# Changing a minibinder against a Corynebacterium HAD family hydrolase

Target hydrolase: MRGLVVDYCGVLDGAEEDRRRWRKLLSAARAEGIATAILSNDPGGAGAAPIRTWLEGGYVDAVVLSGEVGAEKPSEEIFRITADRLDLPQQDLVLVDDNILNIRGAVDAGLIGIYYQQFDRAVVEITGVFGLEGEF

Starting 67-residue binder: MEELALLILQGKDRRLTLYEDGDEYYIVVYDDGKELTFTISDEDEAYRLFSELAREAVEAYWERRRQ

The predicted pose of the binder on its target:
């Protein structure tokens, strides 16, 4: 089993068109048995409600927020917590994040890193890495 | 020059980069101090090749770490 871990800020919080495409892509990944999570350096609480709608909507299996778990990107600890939440080894995870320091921290922790710049580019990497078919 | 995609794997500084410069696309595969560059004129072919190389690299990486 493999896991797709996605940052929120700068990745999922963009234009409505990109958010729709992200929902379609994440749904396709889950349909193929890929575990999914949002991993965000966020205080948590009521202010994280927009992030939690992705969990409530069934687009991801987990949401990990730094303020709720007491560790943050790029430290290995939060990547370990995320892997445990998905019941996967760290090396089975792919991180999509727009902050290169978070990507480097993830790679040092055994994850694969996809450096996010925009959806049209990232979708090629994600679908290639996971072998996903379809239009997104 | 515009970087279009970047995949990074743990190991001896392994990464794959797709970038555009002028009318050409370049895929740079960096592994253990070695660099291999592919030059492609067609955008769709460049993305397709990058996707294939990325999948192969990730599958090899996962196979090595699980076995």
């Amino acid at each position: 089993m493999r896991g797709l871990v996605v940052d929120y800020c700068g990745v999922l919080d963009g234009a409505e068109e990109d958010r729709r495409r992200w929902r379609k892509l994440l749904s396709a990944a889950r349909a193929e048995g890929i575990a999914t999570a949002i991993l965000s350096n966020d205080p948590g609480g009521a202010g994280a409600a927009p992030i939690r709608t992705w969990l409530e909507g069934g687009y991801v299996d987990a949401v990990v927020l730094s303020g709720e778990v007491g560790a943050e990107k790029p430290s290995e600890e939060i990547f370990r917590i995320t892997a445990d939440r998905l019941d996967l080894p760290q090396q089975d995870l792919v991180l999509v994040d727009d902050n290169i320091l978070n990507i480097r921290g993830a790679v040092d922790a055994g994850l694969i890193g996809i450096y996010y710049q925009q959806f049209d580019r990232a979708v090629v990497e994600i679908t290639g890495v996971f072998g996903l078919e379809g239009e997104f | 020059m515009e970087e279009l995609a970047l995949l990074i794997l743990q190991g001896k500084d392994r990464r794959l980069t797709l970038y555009e410069d002028g009318d050409e696309y370049y895929i740079v595969v960096y592994d253990d101090g070695k660099e291999l560059t592919f030059t492609i004129s067609d955008e769709d072919e460049a993305y397709r090749l990058f996707s294939e190389l990325a999948r192969e690299a990730v599958e090899a990486y996962w196979e090595r770490r699980r076995q």

The site centers on target strand I112–Y115, which pairs with the binder's first strand. Target helices flank it, presenting I103 and V107 on one side and R121 through F130 on the other. The binder's helix lies across the latter and reaches target R2, Q91 and D92.

All structures and outcomes here are computed rather than measured, so read every effect on binding as a prediction. Each round starts from the parent, the best design so far. Residues belong to the binder unless labelled as the target's.

## Round 1: E3H+Y61K

Q: The backbone of strand residue E3 hydrogen-bonds to target Q117 and R121, while helix residue Y61 contacts target G110 and I112. Would E3H+Y61K strengthen the grip?

A: No, predicted binding stays roughly where it was, and the parent stands. H3 keeps the bond to target R121, and K61 preserves both of tyrosine's contacts, perhaps because lysine also combines a nonpolar stem with a hydrogen-bond donor.

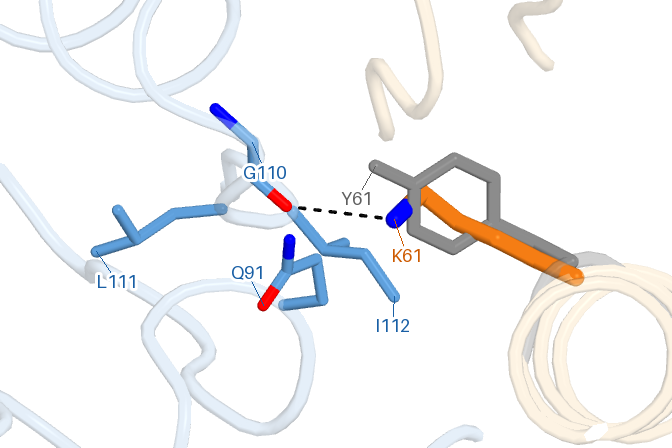
Y61K beside target Q91, G110, L111 and I112, with the old side chain gray, the new one orange and target residues blue. In every panel, a dashed line is a polar contact in that particular model; the text counts only contacts that most of the models share.

## Round 2: E2A+R55E

Q: Strand residue E2 forms a salt bridge with target R121, and helix residue R55 grazes target G128 and G131. Should E2A+R55E raise or lower binding?

A: Lower it, the prediction says, so both are dropped. The variant cannot be placed reliably. Alanine cannot form the salt bridge, and glutamate may sit poorly near target backbone carbonyls, so either could be responsible.

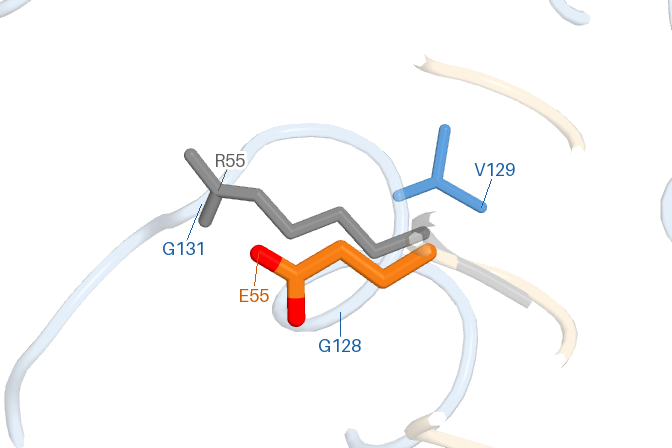
R55E near target G128, V129 and G131.

## Round 3: F50Y

Q: Helix residue F50 rests against target E125. Is F50Y an improvement?

A: Yes, a predicted improvement, and it becomes the parent. Y50 rests against the same glutamate. Its hydroxyl probably suits that charged neighbor, and later models show a hydrogen bond between them.

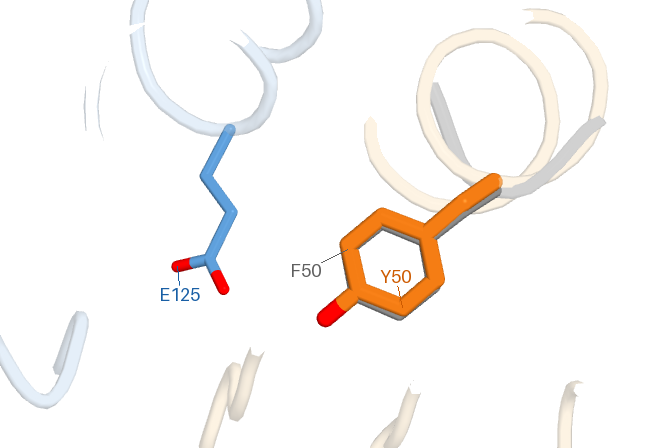
F50Y beside target E125.

## Round 4: E3S+W62Q

Q: E3's backbone bonds to target R121. Helix residue W62 nestles among target R2, D92, V94 and I112 and bonds to the backbone of target Q91. Would E3S+W62Q tighten the hold?

A: No, the predicted hold is far weaker, with no dependable bound arrangement, and the parent stays. W62Q is the likelier cause, since glutamine lacks the broad ring and position 3 tolerates histidine in round 1.

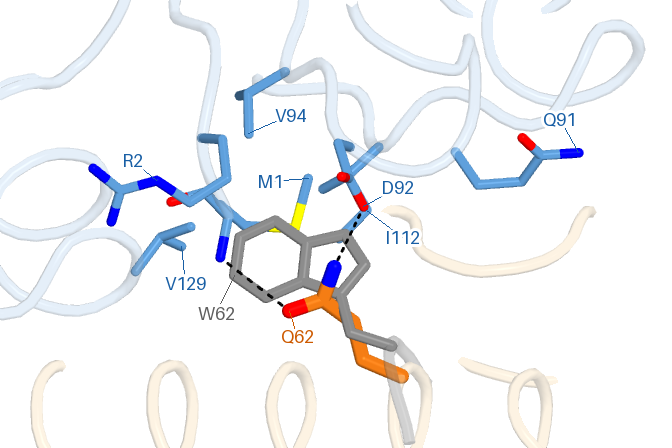
W62Q among target R2, Q91, D92, V94 and I112.

## Round 5: I8V+R55G

Q: Strand residue I8 pairs with the backbone of target G113 and touches target I103 and V107, while R55 now leans on target G128. Would I8V+R55G raise or lower binding?

A: Raise it, as modelled, and both carry forward. V8 keeps isoleucine's contacts and G55 only skims the target. Q10 loses its hydrogen bonds to the target, but S51 gains contacts with target V124 and G128. Less bulk may let the helix settle closer, though neither change is tested alone.

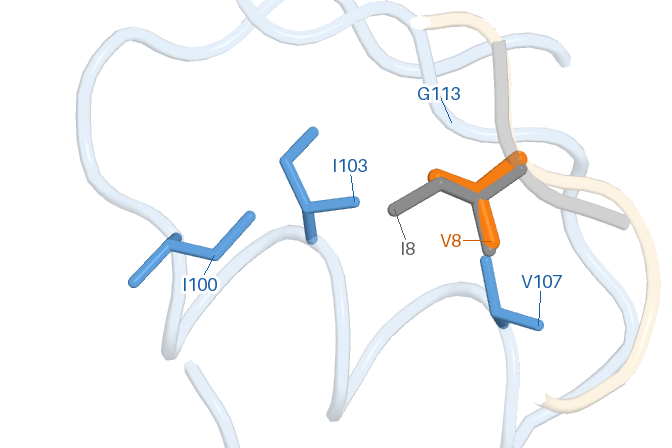
I8V with target I100, I103, V107 and G113.

## Round 6: Y50G+G55E

Q: Y50 touches and hydrogen-bonds to target E125, and G55 lies near target G128 and V129. Does Y50G+G55E improve on the parent?

A: No, it is a large predicted step backward and is discarded. No trustworthy pose emerges. Removing the ring, adding flexibility at 50 and putting an acid at 55 could all contribute.

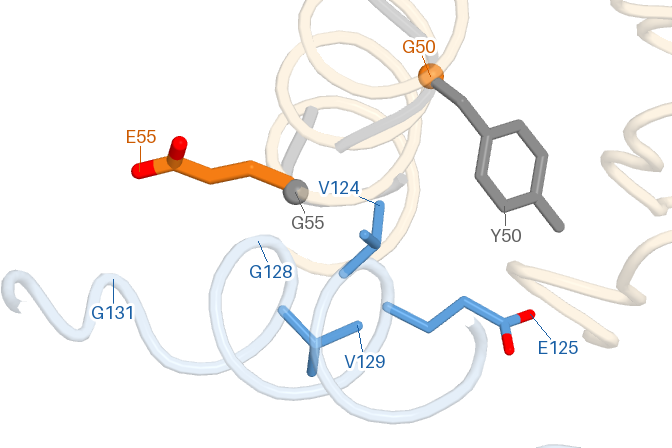
Y50G+G55E laid onto the earlier design's pose, with target V124, E125, G128, V129 and G131.

## Round 7: Y30T+S51R

Q: Y30, on the third strand, has no lasting target contact, while helix residue S51 bonds to the backbone of target V124 and G128. Would Y30T+S51R strengthen the grip?

A: Yes, predicted binding strengthens greatly, making this the parent. R51 lies along target V124, T127 and G128, bonding to target T127 and the backbone of target T127 and L132. Arginine's reach and donors plausibly suit the exposed carbonyls at this helix end. T30 makes no steady contact, though an indirect contribution remains possible.

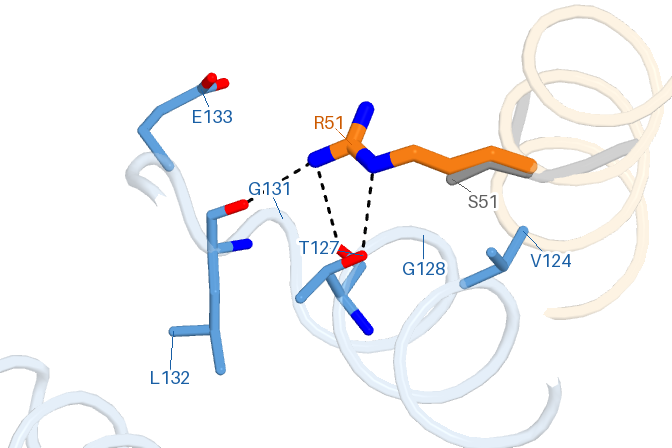
S51R with target V124, T127, G128 and L132.

## Round 8: R51H+R66H

Q: R51 bonds to target T127 and L132, and R66, at the binder helix's end, sits near the like-charged target R2. Should R51H+R66H raise or lower binding?

A: Lower it sharply, by prediction, so the parent remains. The model finds no convincing placement. Histidine is probably too short to reproduce R51's bonds, although R66H may share the blame.

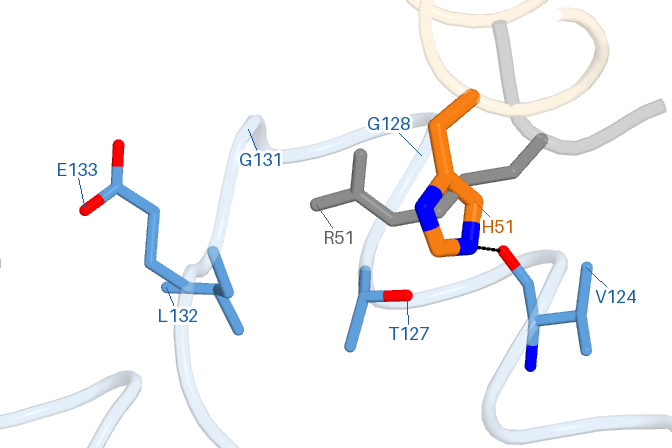
R51H with target V124, T127, G128 and L132.

## Round 9: Y47Q+R66A

Q: Helix residue Y47 covers target V124, and R66 remains near target R2. Is Y47Q+R66A an improvement?

A: No, it is a computed step backward and is not kept. Q47 only brushes target D120 and V124, A66 makes no stable contact, and E2 loses its salt bridge. Lost aromatic packing may outweigh any relief of charge repulsion.

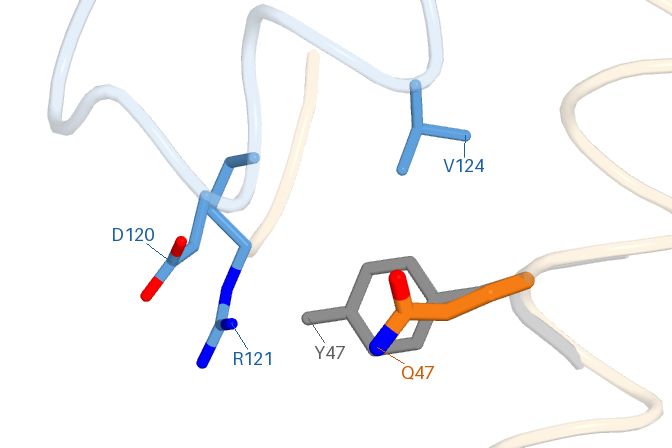
Y47Q near target D120, R121 and V124.

## Round 10: A5M

Q: Strand residue A5 lightly touches target Q117 and E125. Would A5M tighten the hold?

A: No, the modelled hold weakens greatly, and alanine stays. The binder shifts, with M5's backbone bonding to target Q117. L6 loses its pairing with target Y115, and E2's salt bridge and L4's packing against target R121 disappear. In this parent, the extra bulk seems to displace the strand.

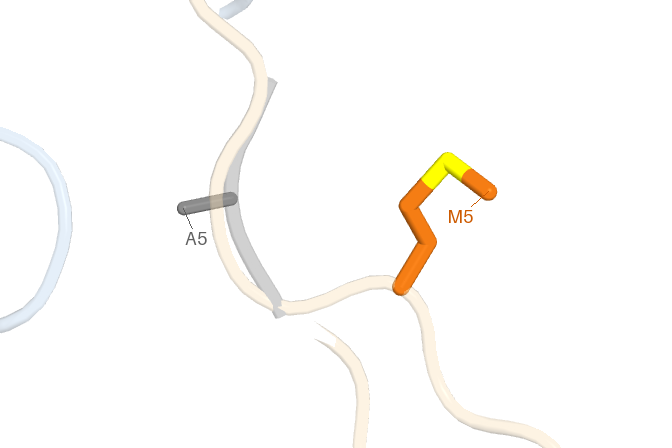
A5M with the old binder laid onto the new pose and no target residue close enough to draw.

## Round 11: Y47N

Q: Y47 sits against target V124. Would Y47N raise or lower binding?

A: Lower it greatly, the model predicts, so tyrosine stays. N47 hydrogen-bonds to target R121, but E2's salt bridge and L6's backbone bond to target E125 are lost. Together with round 9, this suggests that a polar amide replaces the ring poorly over a nonpolar valine.

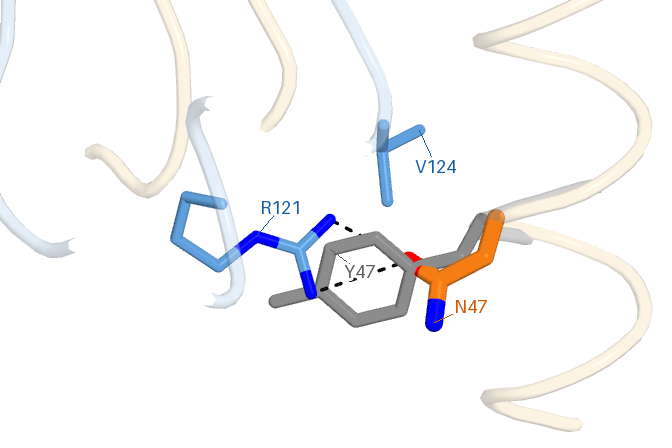
Y47N beside target R121 and V124.

## Round 12: L4A

Q: Strand residue L4 leans on target R121, and its backbone bonds to target Q117. Does L4A improve on the parent?

A: No, predicted binding falls, and leucine is retained. A4 has no consistent contact, and the binder moves, breaking E2's salt bridge and L6's pairing with target Y115. Leucine against arginine's nonpolar stem probably helps align the strand.

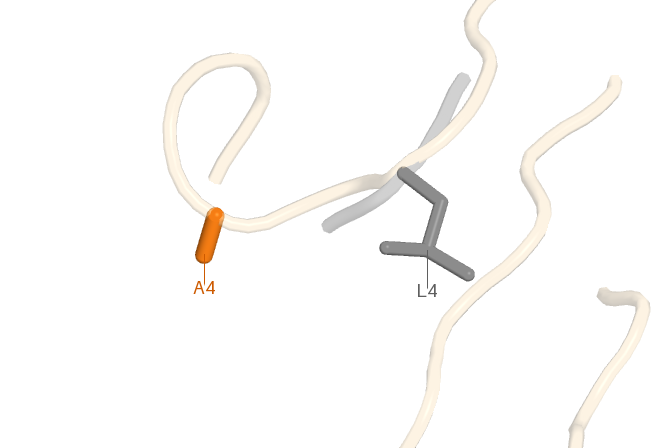
L4A with the old binder laid onto the new pose and no target residue near enough to show.

## Round 13: L6Q

Q: L6 meets target Y115 through both backbone and side chain, and its backbone also bonds to target E125. Would L6Q strengthen the grip?

A: No, the computed grip is far weaker, and the parent stands. Q6 keeps the backbone bonds but loses the side-chain packing, and R65 loses its bond to target G110. Strand pairing apparently needs nonpolar support here.

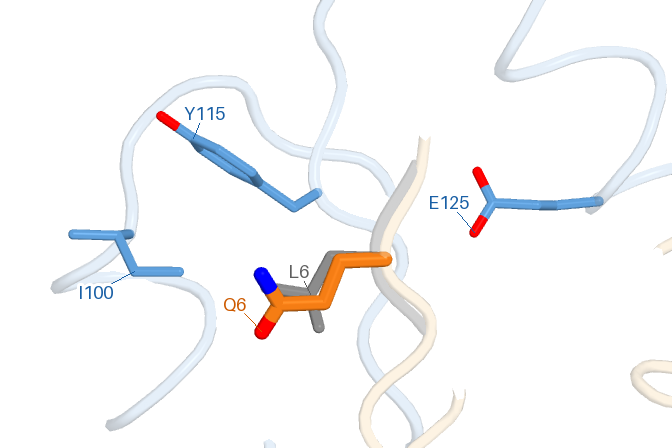
L6Q with target I100, Y115 and E125.

## Round 14: R65V

Q: Late in the helix, R65 bonds to the backbone of target G110. Should R65V raise or lower binding?

A: Lower it, by prediction, so arginine stays. V65 merely grazes target Q91. The cost may come from the lost bond or from branched valine's poor fit to a helix.

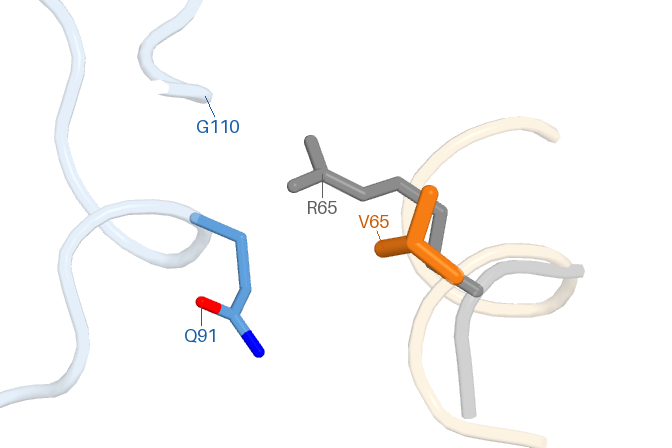
R65V near target Q91 and G110.

## Round 15: Q10P

Q: Q10, in the loop after the first strand, scarcely reaches target V107. Is Q10P an improvement?

A: Yes, a predicted improvement, and the new parent. P10 fits against target V107, G110, L111 and I112, while W62 gains target V129 and F130. Y61 replaces R65 in bonding to target G110, and L7 loses some contacts. Proline probably supplies a compact nonpolar surface while stiffening the loop.

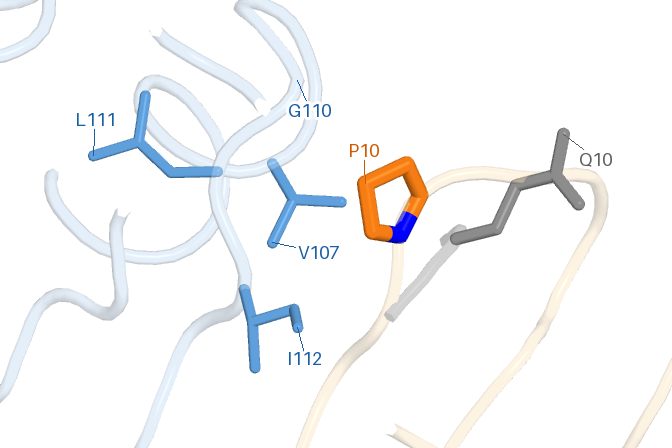
Q10P with target V107, G110, L111 and I112.

## Round 16: L7I+R65A

Q: Strand residue L7 touches target I114. R65 now touches target Q91 and forms a salt bridge with target D92, close to positive target R2. Would L7I+R65A tighten the hold?

A: No, expected binding is about the same, and neither is kept. I7 preserves leucine's contact, A65 just brushes target Q91, and Y61 gains packing there. Losing attraction and repulsion together may balance out, and alanine suits a helix better than valine.

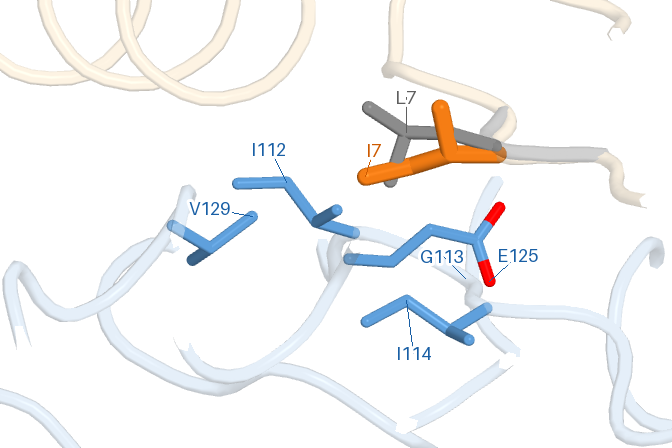
L7I with target I112, G113, I114, E125 and V129.

## Round 17: A5M+R66S

Q: A5 skims target Q117 and E125, and R66 now has no regular partner. Would A5M+R66S raise or lower binding?

A: Neither; predicted binding is essentially unchanged, and the parent remains. M5 lies against target R121, V124 and E125 with strand pairing intact, unlike in round 10. P10 might steady the pose, or R66S might matter, but the contacts do not settle this.

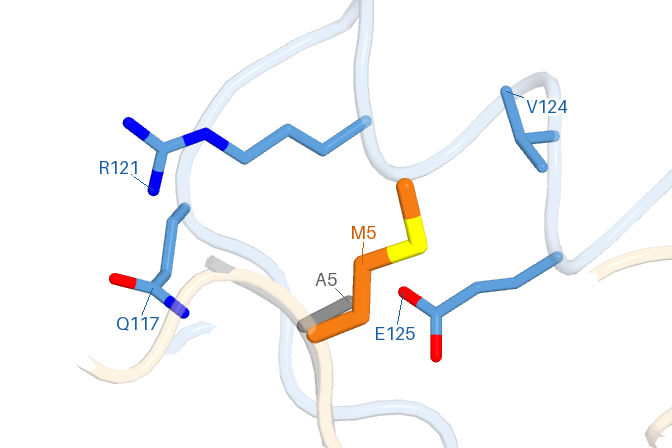
A5M with target Q117, R121, V124 and E125.

## Round 18: L7I+R51D

Q: L7 contacts target I114, while R51 runs along target V124, T127 and G128 to bond with target L132. Is L7I+R51D an improvement?

A: No, it is a predicted step backward and is dropped. I7 adds contact with target I112. D51 gives up arginine's network and pairs with target R121, close to negative target E125, while E2 loses its salt bridge. Since L7I appears tolerated in round 16, R51D is the likelier cause.

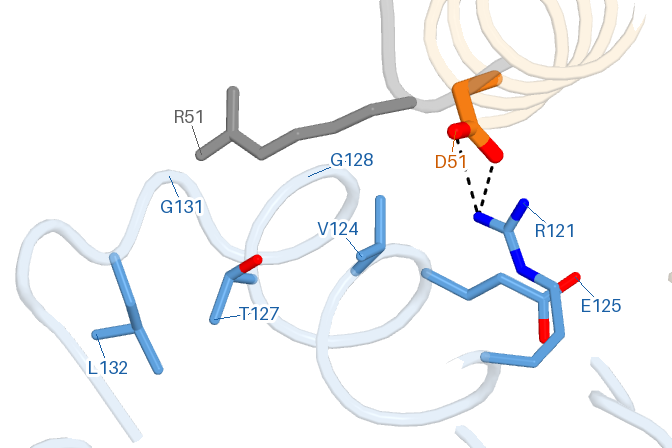
R51D with target R121, V124, E125, T127 and L132.

## I8V+Q10P+Y30T+F50Y+S51R+R55G

The best design overall comes from round 15 and includes the changes from rounds 3, 5 and 7. It is predicted to bind far better than the start, with a confidently modelled interface.

Final binder: MEELALLVLPGKDRRLTLYEDGDEYYIVVTDDGKELTFTISDEDEAYRLYRELAGEAVEAYWERRRQ

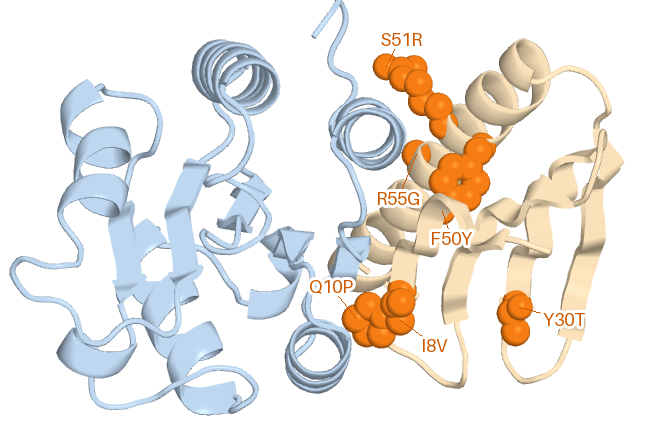
The whole final complex, with the target pale blue, the binder pale orange and side chains that differ from the start as orange spheres.

## What this target wants

The predictions favor a binder strand paired with target G113 and Y115 and supported by nonpolar side chains: leucine at 4 and 6, leucine or isoleucine at 7, and a branched residue such as valine at 8. Proline at 10 extends that surface, while E2 pairs with target R121.

Along the helix, they favor tyrosines at 47 and 50 against target V124 and E125, arginine at 51 reaching the target's backbone, and tryptophan at 62. V58 covers target I112 and V129 in both the starting and final models, and glycine fits at 55. The preferences at 2, 8, 51, 55 and 62 are less certain because they rest on paired changes, as does the apparent tolerance at 3, 7, 61 and 66.

The predictions argue against trimming L4, polar amides at 6, 47 or 62, histidine or aspartate at 51, glycine at 50, glutamate at 55 and valine at 65. Bulk at 5 depends on context, and appears acceptable only when the strand stays paired.